# Reading the interface between a minibinder and TusB/DsrH

The surface covered by this binder combined helices, strands and loops, with aromatic and aliphatic side chains lying among charged ones. It belonged to TusB/DsrH, a sulfur relay protein from Gammaproteobacteria.

Target sequence: MSLVSEGTLHCLSASPGSPVARRLLTQVDGGQPVLLLGRAVILAAASHPDLPQWIASGAALYALEEDLQAYAVSEPGPGVTRASYADWVALSERYPTQTLWR

Starting minibinder, 92 residues: EEEEEEEEEAAREAIRALNRWYDEYLEQGNKEQLLRLLRFHRRQIGRAIRRLRRARRRSRRERRMLRRLRELFERVQELIEELEEIIEEEEQ

Predicted structure:
Amino acid sequence: MSLVSEGTLHCLSASPGSPVARRLLTQVDGGQPVLLLGRAVILAAASHPDLPQWIASGAALYALEEDLQAYAVSEPGPGVTRASYADWVALSERYPTQTLWR
Amino acid sequence: EEEEEEEEEAAREAIRALNRWYDEYLEQGNKEQLLRLLRFHRRQIGRAIRRLRRARRRSRRERRMLRRLRELFERVQELIEELEEIIEEEEQ
Repeated sequence: MSLVSEGTLHCLSASPGSPVARRLLTQVDGGQPVLLLGRAVILAAASHPDLPQWIASGAALYALEEDLQAYAVSEPGPGVTRASYADWVALSERYPTQTLWR
Repeated sequence: EEEEEEEEEAAREAIRALNRWYDEYLEQGNKEQLLRLLRFHRRQIGRAIRRLRRARRRSRRERRMLRRLRELFERVQELIEELEEIIEEEEQ
């Protein structure tokens, strides 16, 4: 049994609520990983109005710690995993296909 | 100081992981996708650097973060240049 999932890592850098982000939300299945980068990390704030929909979708949400700090998101919601760039690399090894949503 | 050491080790770990990932991905032969991924992450790192540099005053922690991001940016750029050469040589 391979440890490599045949699934896709979804990398979102578009603003929360943008048409691109909404399209991704309609396409994720439960358990699929979504890595938030750049301005998308604003979605990770515990108070962000769109976060409940993303949690309800069942997506496994990750947010780059470096971008969280750069965008001043100090309190990510409990459904969001903080990820370093090393964690992004580990995710990339686990999910060999990546789709960029920008 | 303990936080500083942890941050520096994490940065070195990120570079080592990036190098390993690049080498493994290159062995798989999907060079076009690898180049797109590297360029994407270079762009995101660059945006983070610019946001931190626009601050009028930066804390010691923010200066360390900026240094780490610059190091990561430089490494990603080196890998992009290497990959571009490999692709160009294969097209000849």

Initially, binder helix 1 lay against the target helix bearing Trp88 and Glu93. Helix 2 reached the target's strand residues Leu37, Gln98 and Leu100, while helix 3 met target Glu66, Gln69 and Tyr85.

All structures were modeled, and all effects on binding are estimates untested by experiment. Each mutant was built from and compared with the baseline, the best design up to that point.

## p.Leu37Phe + p.Arg61Tyr

Predicted binding was much weaker with p.Leu37Phe + p.Arg61Tyr. Binder Leu37, on helix 2, had rested against target Gln98 and Leu100, whereas Arg61, on helix 3, only grazed target Gln69. A rigid ring may have crowded the strand, but the mutant could not be placed reliably.

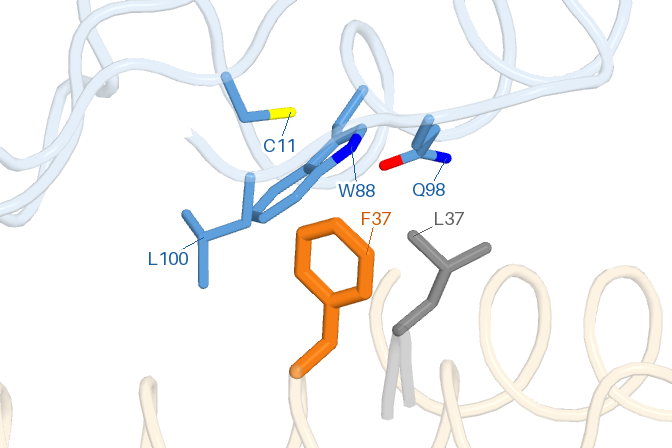
The p.Leu37Phe site, with the old side chain gray, the new one orange, and target Cys11, Trp88, Gln98 and Leu100 blue. Only one of the repeated predictions is pictured each time, with dashes for its possible hydrogen bonds; a bond that most other predictions lack is treated as absent in the text.

## p.Arg36Ala + p.Arg51His

The helix 2 pair p.Arg36Ala + p.Arg51His weakened predicted binding. Binder Arg36 had scarcely reached target Leu100, while binder Arg51 lay against target Tyr71. Histidine may have lacked the reach for that contact, though no dependable pose emerged to confirm this.

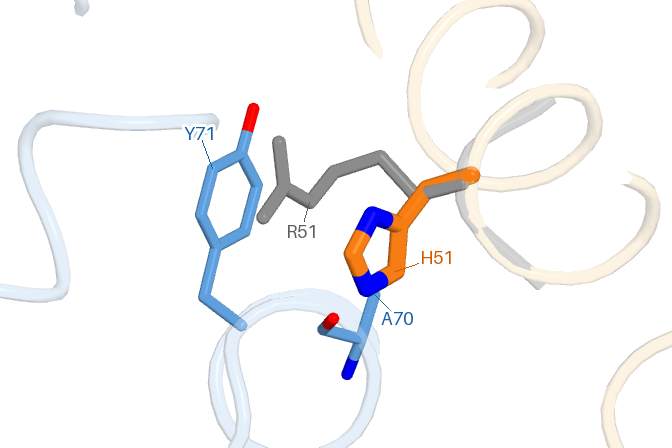
The p.Arg51His substitution overlaid on the baseline pose, beside target Ala70 and Tyr71.

## p.Leu26Val + p.Arg68Glu

With p.Leu26Val + p.Arg68Glu, predicted binding was stronger, and this mutant became the baseline. Neither position, on helices 1 and 3 respectively, touched the target consistently before or after. Elsewhere, binder Phe40, Arg51 and Leu69 gained packing against target Arg102, Ala70 and Tyr85, respectively. The benefit seemed indirect, and its source was unclear.

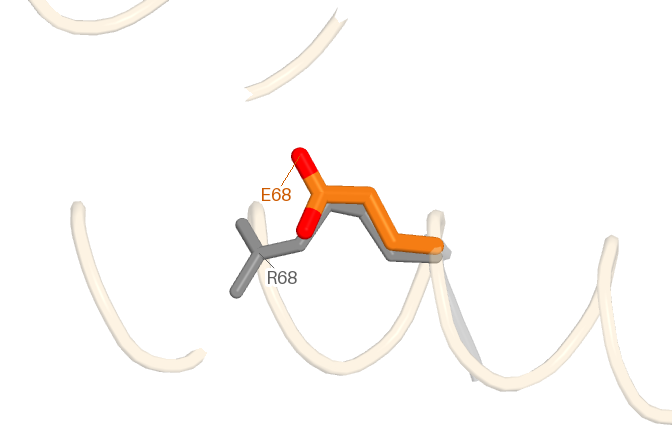
The p.Arg68Glu site, with no target residue near enough to draw.

## p.Leu18Ala + p.Leu72Thr

Combining p.Leu18Ala + p.Leu72Thr made predicted binding far weaker. Binder Leu18 (helix 1) had leaned on target Trp88, and binder Leu72 (helix 3) on target Tyr85. Leucine shields aromatic rings from water well, so smaller replacements plausibly left gaps. The mutant's placement was uncertain.

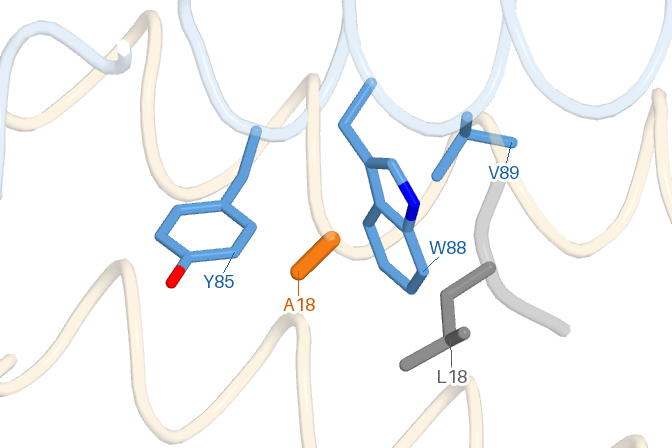
The p.Leu18Ala substitution overlaid on the baseline pose, near target Tyr85, Trp88 and Val89.

## p.Phe40Thr + p.Met65Ala

Much weaker predicted binding followed p.Phe40Thr + p.Met65Ala. Binder Phe40, on helix 2, had nestled among target Cys11, Ser13, Leu37, Leu100 and Arg102. Binder Met65, on helix 3, had lain along target Glu66 and Gln69. No reliable complex emerged, and lost nonpolar bulk at either site could have been responsible.

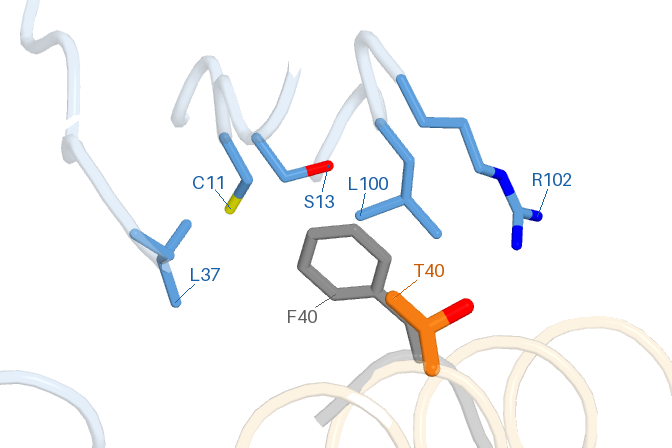
The p.Phe40Thr substitution on the baseline pose, among target Cys11, Ser13, Leu37, Leu100 and Arg102.

## p.Gln44Leu + p.Glu62Ser

The mutant p.Gln44Leu + p.Glu62Ser was predicted to bind more weakly. On helix 2, leucine turned glutamine's glancing contacts into packing against target Leu37 and Trp88. On helix 3, serine lost glutamate's hydrogen bond to target Gln69.

The binder also shifted. Its His41 gained a hydrogen bond to target Tyr85, but its Leu18 and Trp21 stopped packing against target Trp88, and its Leu37 against target Leu100. These losses apparently outweighed the gains.

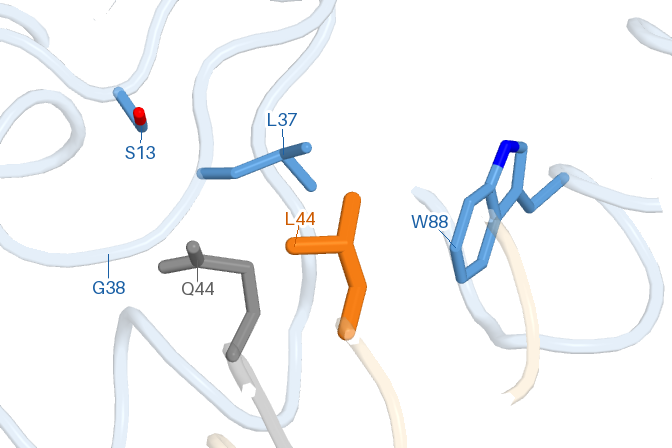
The p.Gln44Leu site with target Ser13, Leu37, Gly38 and Trp88.

## p.Tyr25Lys + p.Phe40Val

Predicted binding weakened sharply with p.Tyr25Lys + p.Phe40Val. Binder Tyr25, on helix 1, had only brushed target Pro96, so suspicion fell mainly on replacing the well-packed binder Phe40 with a short, branched valine. Without a trustworthy pose, that remained an inference.

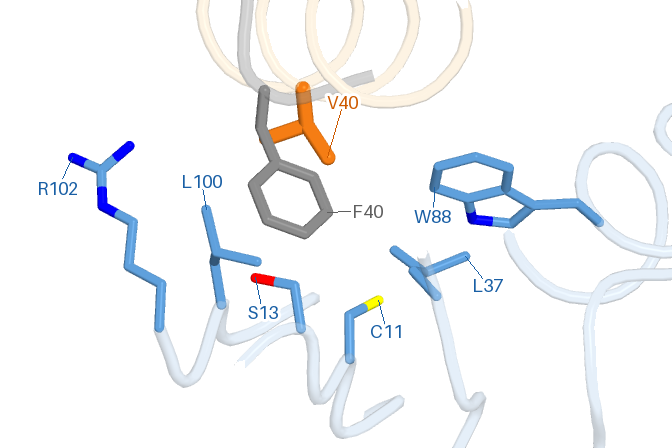
The p.Phe40Val site amid target residues including Leu37, Trp88 and Leu100.

## p.Trp21Tyr + p.Phe40Ile

For p.Trp21Tyr + p.Phe40Ile, predicted binding was far weaker. Binder Trp21, on helix 1, had covered target Trp88, Val89 and Ser92. Tyrosine offered a smaller ring, and isoleucine kept phenylalanine's hydrophobicity without its flat face. Either could have spoiled the fit, and the pose was unresolved.

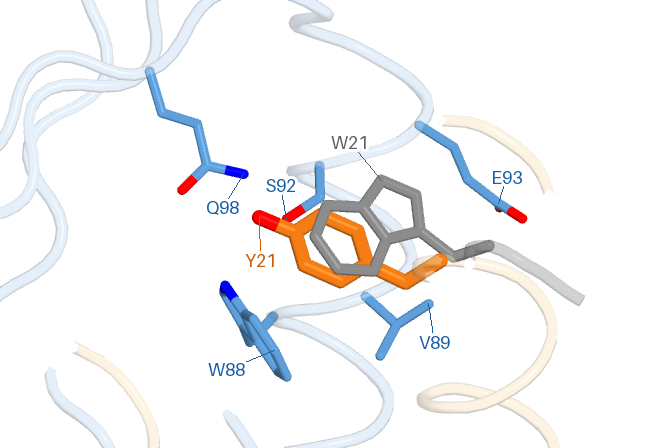
The p.Trp21Tyr substitution on the baseline pose, facing target Trp88, Val89, Ser92, Glu93 and Gln98.

## p.Ala14Leu + p.Leu37Arg

Introducing p.Ala14Leu + p.Leu37Arg greatly weakened predicted binding. Binder Ala14, on helix 1, had sat against target Ala86, perhaps leaving little room for leucine. Arginine brought a charge to the position that had covered target Gln98 and Leu100, where burying it could be costly. No credible pose separated these explanations.

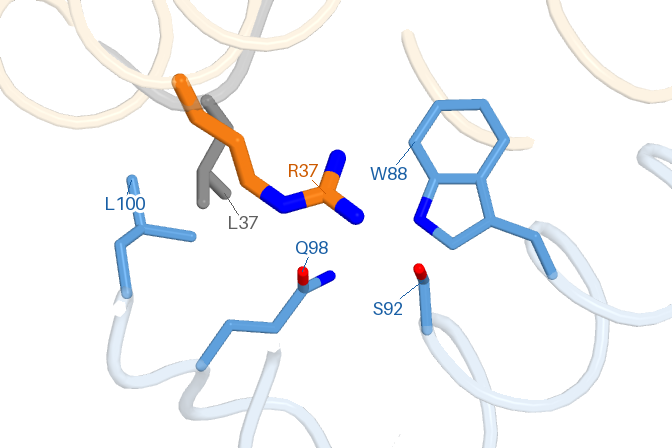
The p.Leu37Arg substitution on the baseline pose, near target Trp88, Ser92, Gln98 and Leu100.

## p.Phe40Leu + p.Met65Tyr

The pair p.Phe40Leu + p.Met65Tyr gave much weaker predicted binding and no settled placement. Leucine may have underfilled the site around target Leu37 and Leu100, while tyrosine may have fitted less readily than flexible methionine along target Glu66 and Gln69.

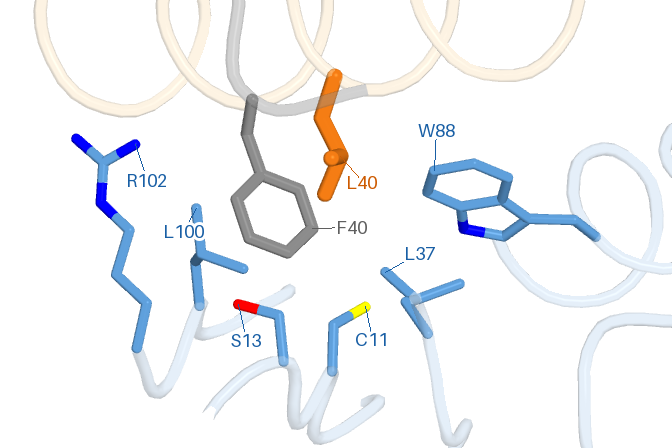
The p.Phe40Leu site with target neighbors including Cys11, Leu37 and Leu100.

## p.His41Glu + p.Arg51Val

Binding was predicted to be far weaker after p.His41Glu + p.Arg51Val. Binder His41, on helix 2, had both packed against and hydrogen-bonded to target Trp88, and binder Arg51 had spanned target Ala70 and Tyr71. A carboxylate beside tryptophan and valine's short reach were both plausible liabilities, although the new contacts could not be established.

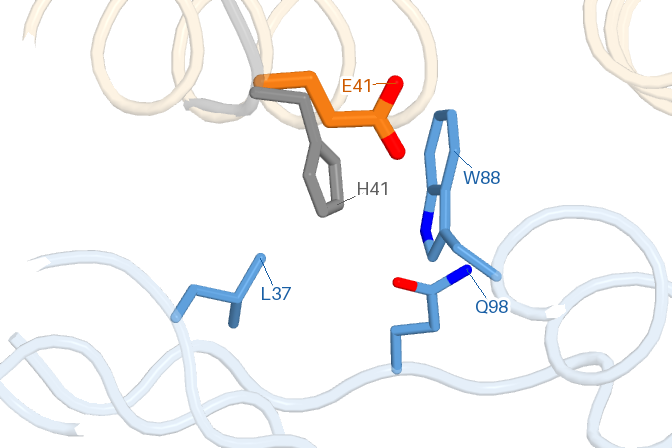
The p.His41Glu substitution on the baseline pose, beside target Leu37, Trp88 and Gln98.

## p.Phe40Met + p.Arg47Val

Weaker predicted binding resulted from p.Phe40Met + p.Arg47Val. The binder adopted a different pose, with its Met40 against target Trp88 instead of phenylalanine's former partners. Valine, also on helix 2, removed a positive charge near target Arg39, but any relief from repulsion was apparently insufficient.

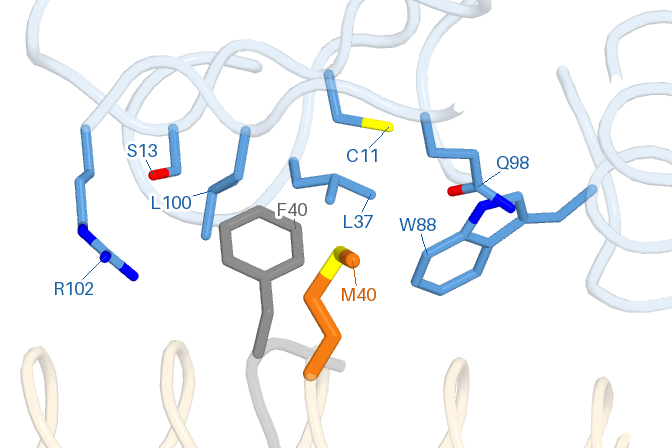
The p.Phe40Met site with target residues including Leu37, Trp88 and Leu100.

## p.Arg51Ile + p.Met65Leu

With p.Arg51Ile + p.Met65Leu, predicted binding was weaker. Binder Ile51 kept the contact with target Tyr71 but lost Ala70, and binder Leu65 kept target Gln69 but lost Glu66. Long, flexible side chains seemed to span this partly polar surface better than branched ones.

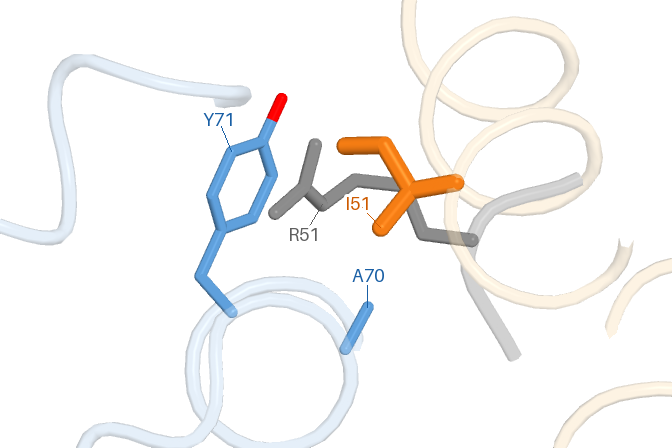
The p.Arg51Ile site beside target Ala70 and Tyr71.

## p.Ile45Leu + p.Leu69Ala

Predicted binding became much stronger with p.Ile45Leu + p.Leu69Ala, and both substitutions entered the baseline. Binder Leu45, on helix 2, packed against target Tyr85 as isoleucine had. Binder Ala69, on helix 3, gave up leucine's contacts with target Glu66 and Tyr85.

The binder shifted, bringing its Met65 against target Glu65 and its Glu68 against target Ala86, while losing some helix 1 packing on target Trp88 and Val89. Binder Glu24 escaped the like charge of target Glu93, although binder Arg61 approached target Arg82. Less bulk around target Tyr85 may have let the helices settle better, but neither substitution was tested alone.

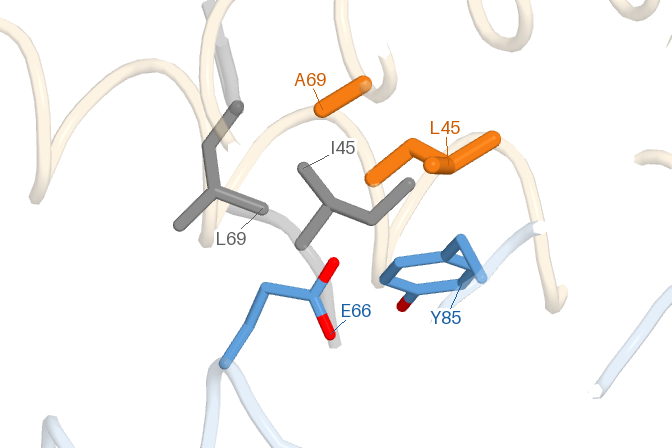
The p.Ile45Leu + p.Leu69Ala sites with target Glu66 and Tyr85.

## p.Asp23Glu + p.Glu24Arg

The helix 1 pair p.Asp23Glu + p.Glu24Arg strengthened predicted binding and was carried forward. Binder position 23 made no lasting target contact in either form. Binder Glu24 had merely skimmed target Ser2, whereas Arg24 formed a salt bridge with target Glu6, making it the likelier contributor. Binder Tyr25 also gained packing against target Leu3, and binder Arg51 a hydrogen bond to target Gln69.

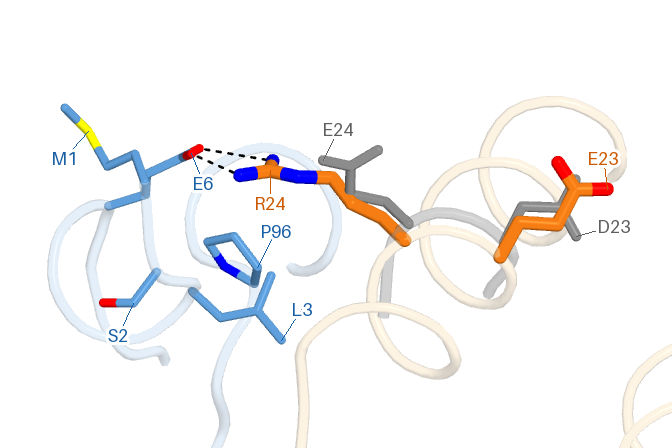
The p.Asp23Glu + p.Glu24Arg sites with target Met1, Ser2, Leu3, Glu6 and Pro96.

## p.Arg20Ile + p.Gln33Lys

After p.Arg20Ile + p.Gln33Lys, predicted binding was far weaker. On helix 1, isoleucine still touched target Glu93 but could not reproduce arginine's salt bridge. On helix 2, lysine lost glutamine's hydrogen bond to the backbone of target Gln98. The bridge to target Glu6 and packing on target Leu3 also disappeared. New contacts, including a salt bridge from binder Arg51 to target Asp67, apparently could not compensate.

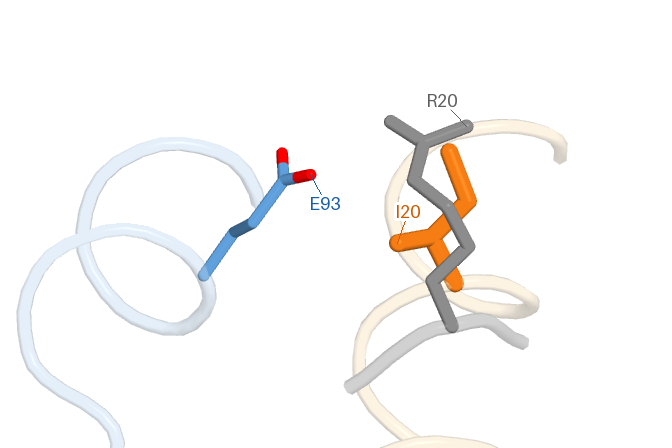
The p.Arg20Ile site beside target Glu93.

## The resulting design and the target's preferences

The best design carried p.Asp23Glu + p.Glu24Arg + p.Leu26Val + p.Ile45Leu + p.Arg68Glu + p.Leu69Ala. Its interface was modeled with confidence, and its predicted binding was much stronger than the starting design's.

Final sequence: EEEEEEEEEAAREAIRALNRWYERYVEQGNKEQLLRLLRFHRRQLGRAIRRLRRARRRSRRERRMLREARELFERVQELIEELEEIIEEEEQ

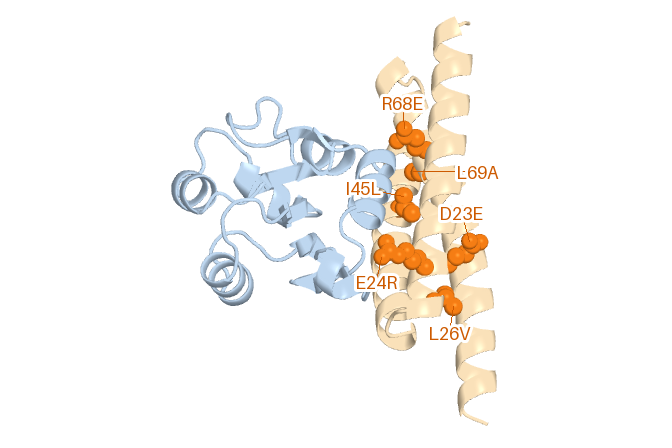
The whole final complex, with the target pale blue, the binder pale orange and side chains changed from the start as orange spheres.

Because substitutions came in pairs, preferences at single positions remained inferences. At the center, the predictions favored binder Phe40 against target Leu37 and Leu100, binder Leu37 along target Gln98, and binder His41 against target Trp88. They also favored a broad ring at binder Trp21 and a small residue at binder Ala14. Around target Tyr85, the preferred binder combination was Leu45 and Leu72 with a small Ala69.

Around this core, the predictions favored specific polar partners: binder Arg20 and Arg24 for target Glu93 and Glu6, binder Gln33 for the target Gln98 backbone, and binder Glu62 for target Gln69. Long, flexible binder Arg51 and Met65 suited the target helix bearing Glu66.

The predictions argued against replacing binder Phe40 with nonaromatic residues, even hydrophobic ones, placing charges at binder positions 37 or 41, and trading established hydrogen bonds or salt bridges for nonpolar contact.